# Design review: a minibinder against a pterin pyrophosphokinase

The target is 2-amino-4-hydroxy-6-hydroxymethyldihydropteridine pyrophosphokinase from Idiomarinaceae.

Target sequence: MQKYLCSLGSNLEPETHFPQAQVALKALSDDIRFSRNIPTSPVDMDTNNDFLNALFIIRTPMSANELKQKFNAIEEAMGRDRSDPQRSFKDRTIDIDILGRLEEKPPVPEYLTSLLPDLGLTS

Starting binder sequence: DEEELDAEIQRLIFGRDPELEGLITKTRGLKIIFKFHKLAQKKFKRRMKRLKEAGGDDEKVQKKMKKTIRRFQSATRTFLGLVGIFMEMPDNQ

Computed backbone of the complex, before any changes:
């Protein structure tokens, strides 16, 4: 069994897409914990949408490659809004990333480090 | 009802939701995904009703109606994709 530190993000209707992604992620493992969600302003970004971000820890027998394939399938099922050329190509329906194995203390993007205490971690 | 729908969505995003605790099986996952889509459908219908009442012939209102339709079409594609994910799961998982 491996524990992975991961991130979940959305700036396209995140009030709808975040819970849907969480439902799909909880189907992959019975041992998954999410931080609180951080709304962020799209200041200095070419988008009209607010971002919502969270960290999560997932315990799974899957390798990082297998887990990434599962995350990619969820992202593809939820789609990217590539059919709307009037939107910024930075708009993300759902973005799920593996930051690394938890025991290896993977680097965490600065804008997410405030979420680490929610998971019992230190920055 | 619109306020109730918005509050339920806020609770799911910013609060703890008992339906999201524990392992999500195929049947439970489908039930939850259908619930989310039903809420999206109610929100879409209410937004369209308000826009029509605000003056459905106005060009700015028509632009908002087209955006609302496009967003619901996108939500429907997301719903169908997630149904596909859960339909491929074993019945006991």

Every structure and binding outcome here comes from a computed model of the interface, not from measurement.

## Helix 3 and the helix 1 edge

The first mutant is R71D. In the starting design, Arg71 on binder helix 3 lies against target Glu13 and forms a salt bridge with it. Predicted binding to the target under R71D is severely impaired. The mutant has no reliable docked arrangement, plausibly because a short acidic side chain turns the attraction to Glu13 into repulsion. The starting design remains the parent sequence, the design from which each new mutant is made.

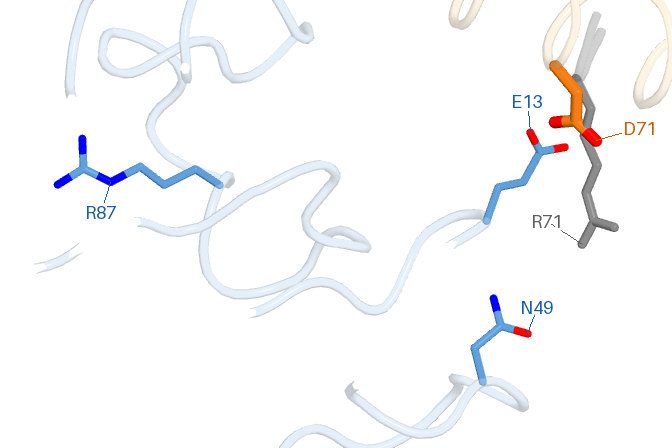
R71D near target Glu13, Asn49 and Arg87, with the old side chain in gray, the new one in orange and target residues in blue. These views use one predicted model apiece and draw its polar contacts as dashes; the discussion ignores those that don't recur across predictions.

F14E puts a charge on helix 1, where binder Phe14 only grazes target Asn37. With the parent sequence as reference, predicted affinity decreases sharply. The complex can no longer be modelled with confidence, which so faint a contact does not explain. Phenylalanine may be supporting the binder's own fold, and it stays.

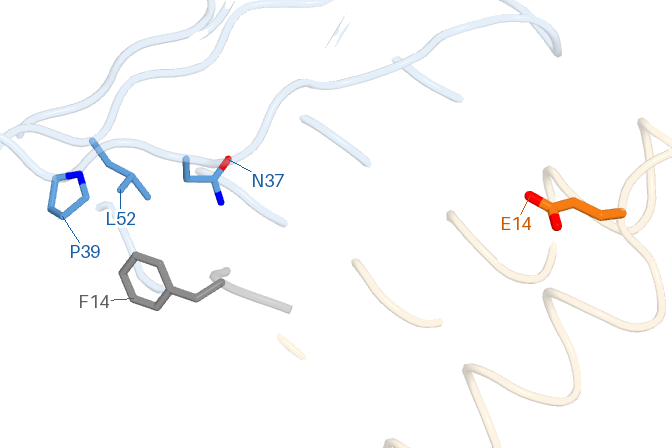
F14E laid onto the parent's pose, with target Asn37, Pro39 and Leu52.

F86Y adds a hydroxyl to a helix 3 ring that rests on target Val23, Ala24 and Ala27. Introducing it greatly lowers the binder's computed affinity, and no dependable pose emerges. These nonpolar target side chains offer no hydrogen-bond partner, so the hydroxyl probably either crowds the patch or is buried without compensation. Binder Phe86 is retained.

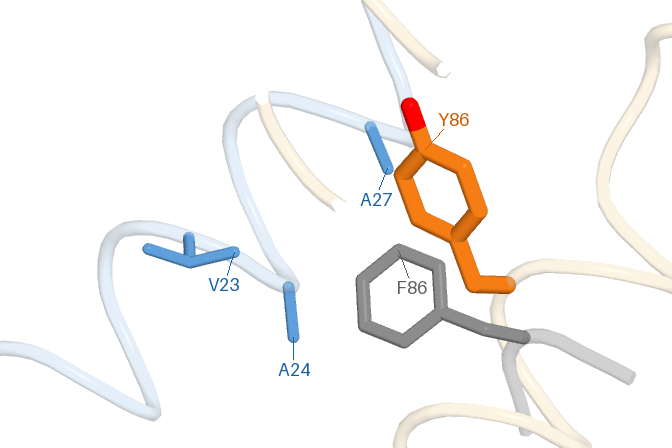
F86Y beside target Val23, Ala24 and Ala27.

R77V replaces a helix 3 arginine that makes only glancing contact with target Ala77. The predicted binding call is essentially no change. Valine is just as marginal against Ala77, while binder Arg70 picks up a contact with target Ser83. Neither length nor charge seems important at this peripheral position, and the parent sequence stands.

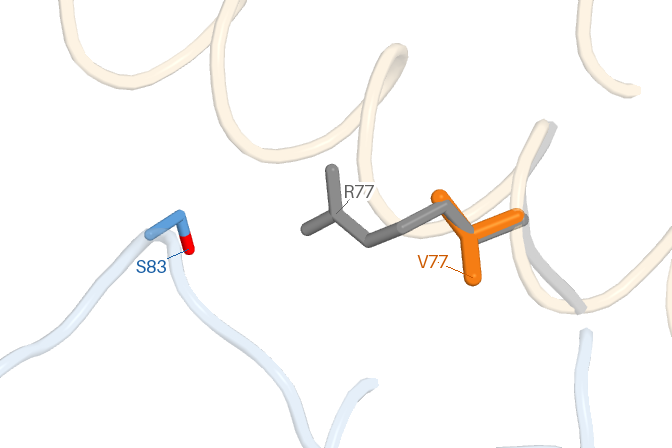
R77V with target Ser83.

Consider L82H, at a helix 3 leucine that nestles against target Gln20 and Met78. It is predicted to hurt binding badly, leaving the binder's placement uncertain. A flat, polar imidazole is likely a poor substitute for a branched hydrocarbon against methionine and the nonpolar stem of glutamine. The binder keeps Leu82.

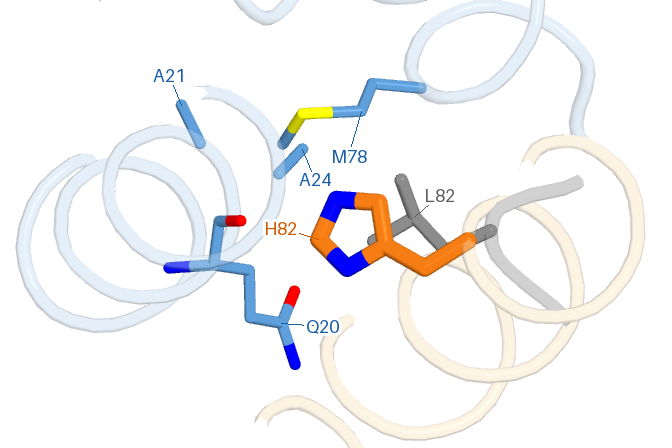
L82H among target Gln20, Ala21, Ala24 and Met78.

## The loop between helices 1 and 2

G22L adds a side chain at a binder loop position that has no persistent contact with the target. Modelled binding under G22L is strongly impaired. There is no trustworthy pose to inspect, and the parent's contacts give no explanation. Glycine may permit a backbone turn or a tight fit that leucine cannot, and it is kept.

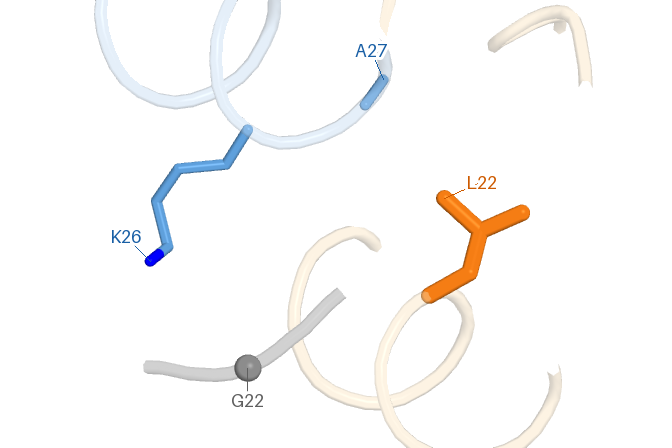
G22L laid onto the parent's pose, with target Lys26 and Ala27.

L23G makes the opposite exchange next door, where binder Leu23 leans on target Ser29 and Asp30. Relative to the parent sequence, predicted affinity is maintained. Gly23 forms a backbone-to-backbone hydrogen bond with target Asp30, and the backbone of binder Gly22 bonds to target Lys26. Meanwhile, packing is lost between binder Ile24 and target Val23, and between binder Arg71 and target Glu13. The new hydrogen bonds may offset those losses, but the mutation is not carried forward.

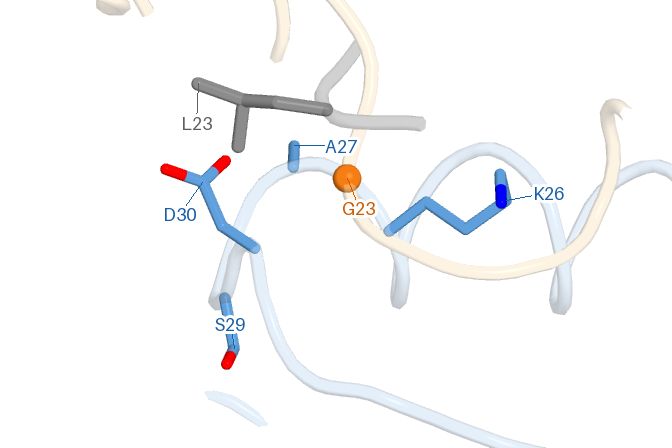
L23G alongside target Lys26, Ala27, Ser29 and Asp30.

## The target surface from Leu12 to Val23

I13L moves the branch point of a helix 1 side chain that touches target Pro19. Introducing it keeps the binder's expected affinity about where it was. Leu13 reaches target Glu15, Phe18 and Leu52 as well as Pro19, and its backbone hydrogen-bonds to target Asn37. However, the backbone bond between binder Ile24 and target Lys26 disappears. A wider local footprint apparently brings no net benefit, so the parent sequence is unchanged.

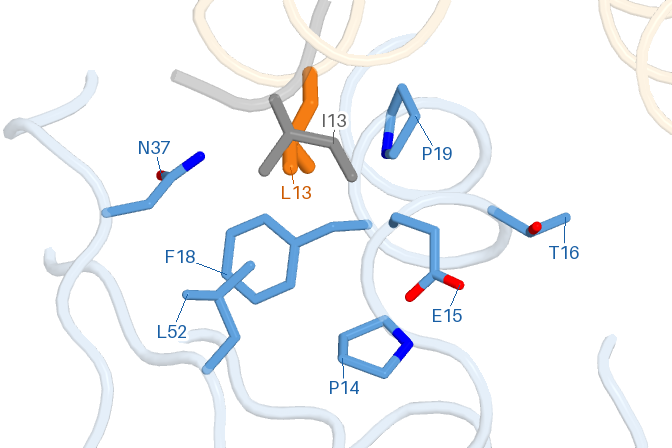
I13L with target residues including Glu15, Phe18, Pro19, Asn37 and Leu52.

S74R places a long, positive side chain on helix 3, where binder Ser74 does not consistently touch the target. The computed binding call is a gain. Arg74 lies along target Leu12, Glu13 and His17 and forms a salt bridge with Glu13, while binder Phe36 adds a contact with target Val23. Arginine probably spans a gap that serine cannot, supplying both packing surface and a complementary charge. S74R joins the parent sequence.

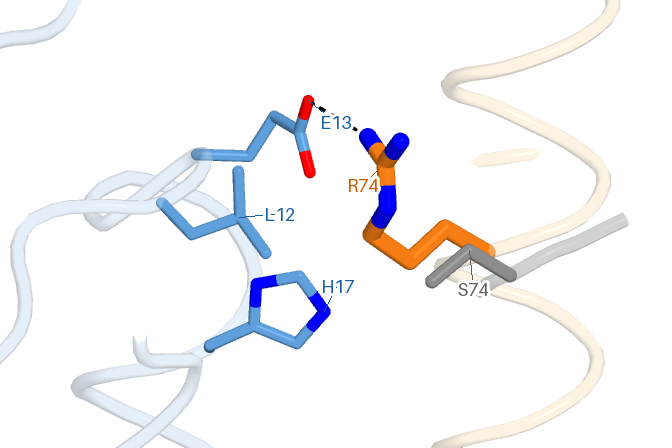
S74R with target Leu12, Glu13 and His17.

Now take F36Y, on helix 2, where the binder's ring covers target Pro19, Gln20 and Val23. It is predicted to help binding. Tyr36 keeps the same partners, but the binder shifts on the target. Binder Leu12 takes over target Pro19 from binder Ile13, which now touches target Glu15 and makes a backbone hydrogen bond to target Asn37. Binder Leu23 lets go of target Ala27 and Ser29.

No hydrogen bond from the new hydroxyl to the target is evident, so the benefit may come from this reseating. The site presumably has more room or more access to water than the one around binder Phe86. The parent sequence now carries S74R/F36Y.

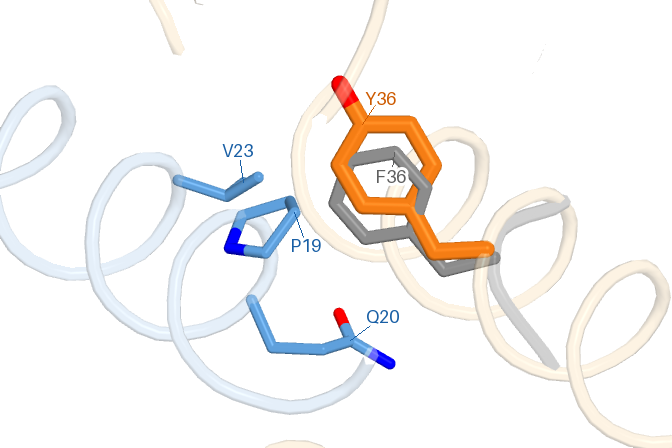
F36Y beside target Pro19, Gln20 and Val23.

## The polar stretch of helix 3

R71K keeps the positive charge at binder position 71, whose arginine still touches target Glu13 in this parent, though without a salt bridge. Predicted binding under R71K is heavily impaired. Lysine also touches Glu13, and binder Ile85 gains target Ile74. However, binder Leu20 loses its packing against target Lys26, and binder Ile33 loses both its packing and its backbone hydrogen bond with target Gln20. Since aspartate also fares poorly, the position seems to need arginine's reach or its broad guanidinium group, beyond charge alone. Arg71 stays.

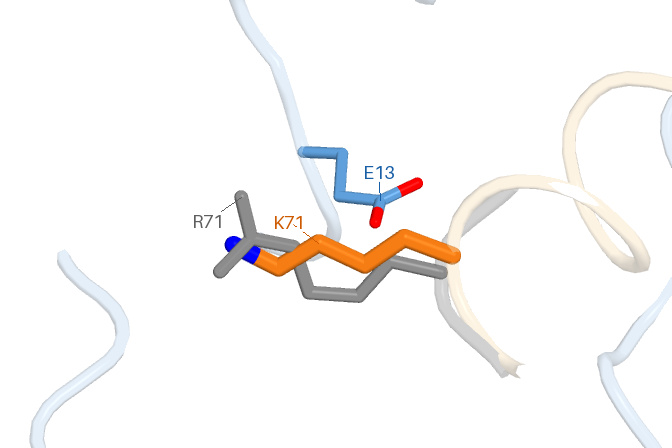
R71K with target Glu13.

Q73K adds a positive charge at binder Gln73, which has no lasting partner on the target. Compared with the parent sequence, computed affinity decreases steeply, and the model settles on no convincing complex. Direct contacts do not account for this. Evidently the benefit of S74R does not extend to just any added positive charge nearby, and the mutation is dropped.

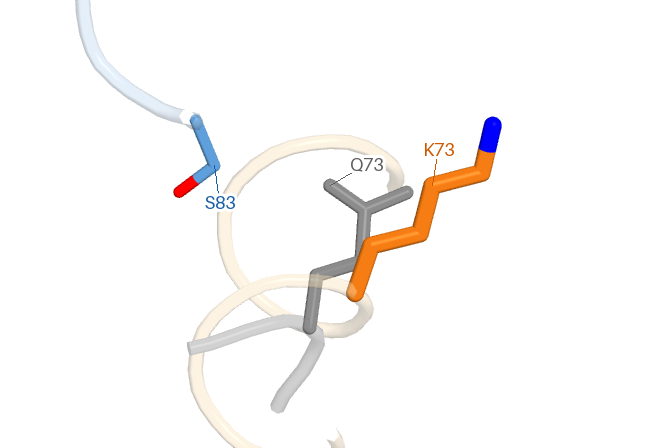
Q73K laid onto the parent's pose, with target Ser83.

## Helix 2 against target Gln20 and Val23

I33M alters a binder isoleucine that sits against target Gln20 and Val23 and hydrogen-bonds to Gln20 through its backbone. Introducing methionine leaves predicted affinity roughly level. Met33 touches the same residues without the hydrogen bond. Target Gln20 bonds instead to binder Thr78 and loses contact with binder Tyr36, while binder Arg74 comes near the like charge of target Arg87. These changes appear to cancel, and the parent sequence keeps Ile33.

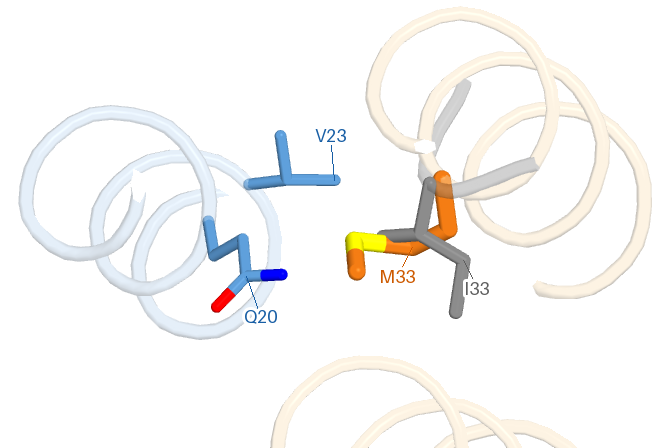
I33M beside target Gln20 and Val23.

I32L exchanges isomers at the neighbouring binder position, which contacts target Val23. The modelled binding call is no appreciable change. Leu32 still meets Val23, and binder Ile85 trades target Ala73 for Ile74. Either branched hydrocarbon seems able to cover the valine, and the mutation is not adopted.

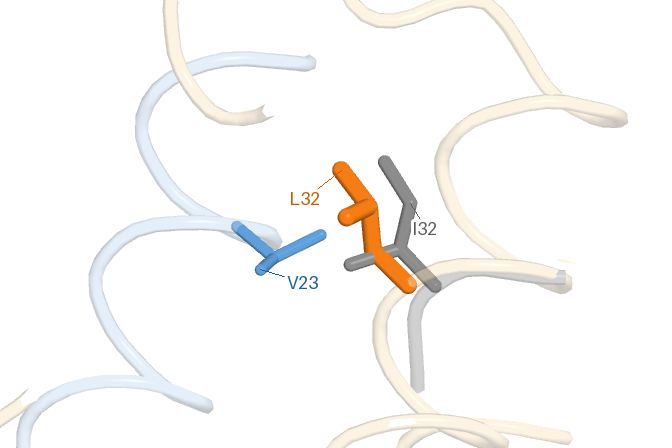
I32L with target Val23.

## Helix 1 and the adjoining loop

Turn to L20E, which puts an acid in place of a binder loop leucine lying across target Val23 and Lys26. It is predicted to make little difference to binding. Glu20 gives up that packing and hydrogen-bonds to Lys26 through its backbone, with no salt bridge despite the opposite charges.

The binder also repositions: its Leu12 moves from target Pro19 to Lys26, and its Ile13 leaves target Glu15 and Asn37 for Gln22 and Phe34. This side of the binder may have alternative seatings of similar quality. The parent sequence is retained.

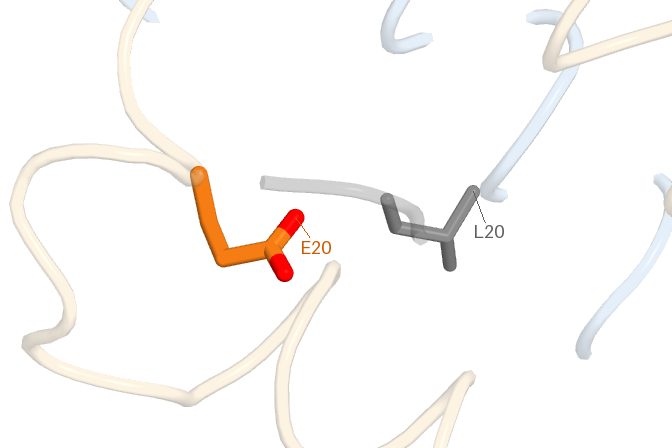
L20E with the parent binder laid onto the mutant's pose, where no target residue is near enough to be drawn.

I13L returns, this time in the S74R/F36Y background, where binder Ile13 contacts target Glu15 and Leu52 and bonds to target Asn37 through its backbone. Predicted binding under I13L is preserved. Leucine keeps Glu15 and the hydrogen bond while exchanging Leu52 for target Pro19. The result in both backgrounds suggests that the exact branching matters little here, and Ile13 remains.

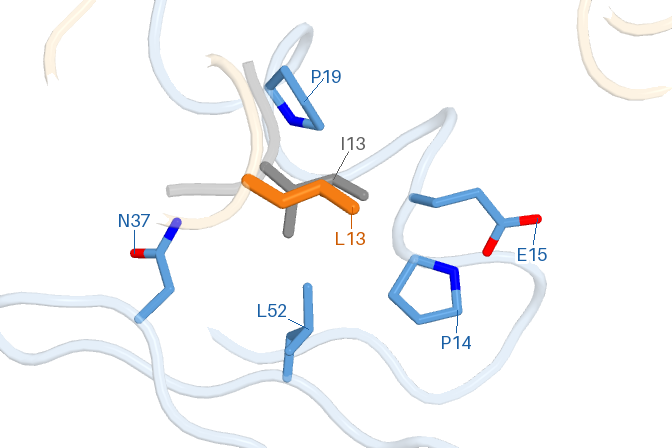
I13L among target Pro14, Glu15, Pro19, Asn37 and Leu52.

L12Y enlarges the helix 1 leucine that rests on target Pro19. With the parent sequence as reference, expected affinity decreases. Tyr12 leaves Pro19 and only brushes target Asn37, although binder Ile9 gains a contact with target Glu15 and the backbone of binder Leu20 bonds to target Lys26. The larger, more polar ring probably cannot reproduce leucine's fit on the proline, and the mutation is set aside.

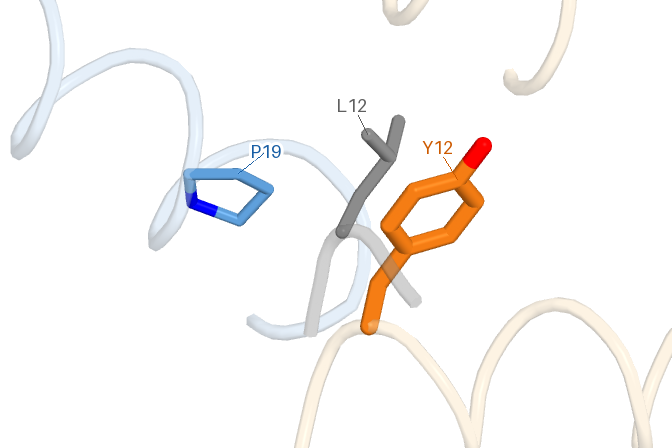
L12Y with target Pro19.

## The interface as a whole

The best design is the starting binder with S74R/F36Y. It is predicted to bind far better than the start, and its interface is modelled with confidence.

Final binder sequence: DEEELDAEIQRLIFGRDPELEGLITKTRGLKIIFKYHKLAQKKFKRRMKRLKEAGGDDEKVQKKMKKTIRRFQRATRTFLGLVGIFMEMPDNQ

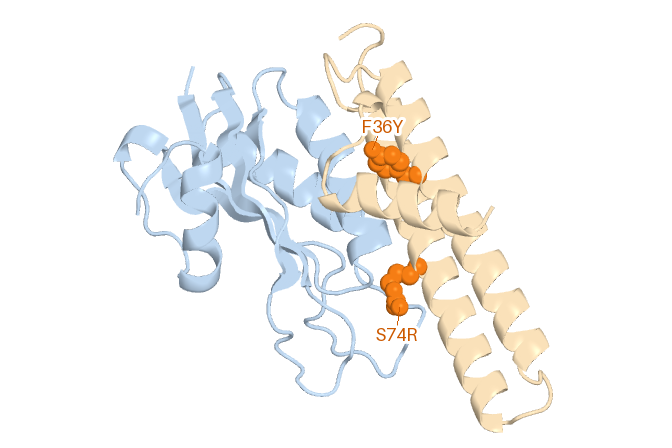
The whole final complex, with the target in pale blue, the binder in pale orange and the side chains changed by S74R/F36Y as orange spheres.

The predictions favor a binder that covers the target helix from Pro19 to Ala27 with mostly nonpolar side chains. Binder position 86 prefers phenylalanine to tyrosine over target Val23, Ala24 and Ala27, whereas position 36 prefers tyrosine over target Pro19, Gln20 and Val23. Leucine suits binder position 82, against target Gln20 and Met78, and position 12, against target Pro19. Binder Ile24, Thr78, Ile85 and Met89 extend this surface, though no mutant tests them.

Beside that patch, the predictions favor arginine at binder positions 71 and 74. In the final model, Arg71 touches target Glu13, while Arg74 forms salt bridges with target Glu13 and Asp81. Binder Lys43 also pairs with target Glu15, although its contribution is untested.

There is some latitude at binder positions 13, 32 and 33, which accept the similar hydrophobic residues tried, and at 20, 23 and 77, which each tolerate a more drastic change. The predictions argue against placing polar groups at binder positions 82 and 86, tyrosine at 12, or even lysine in place of Arg71. They also favor keeping binder Phe14, Gly22 and Gln73: these make little or no contact with the target, yet the mutation tried at each causes a large loss in predicted binding.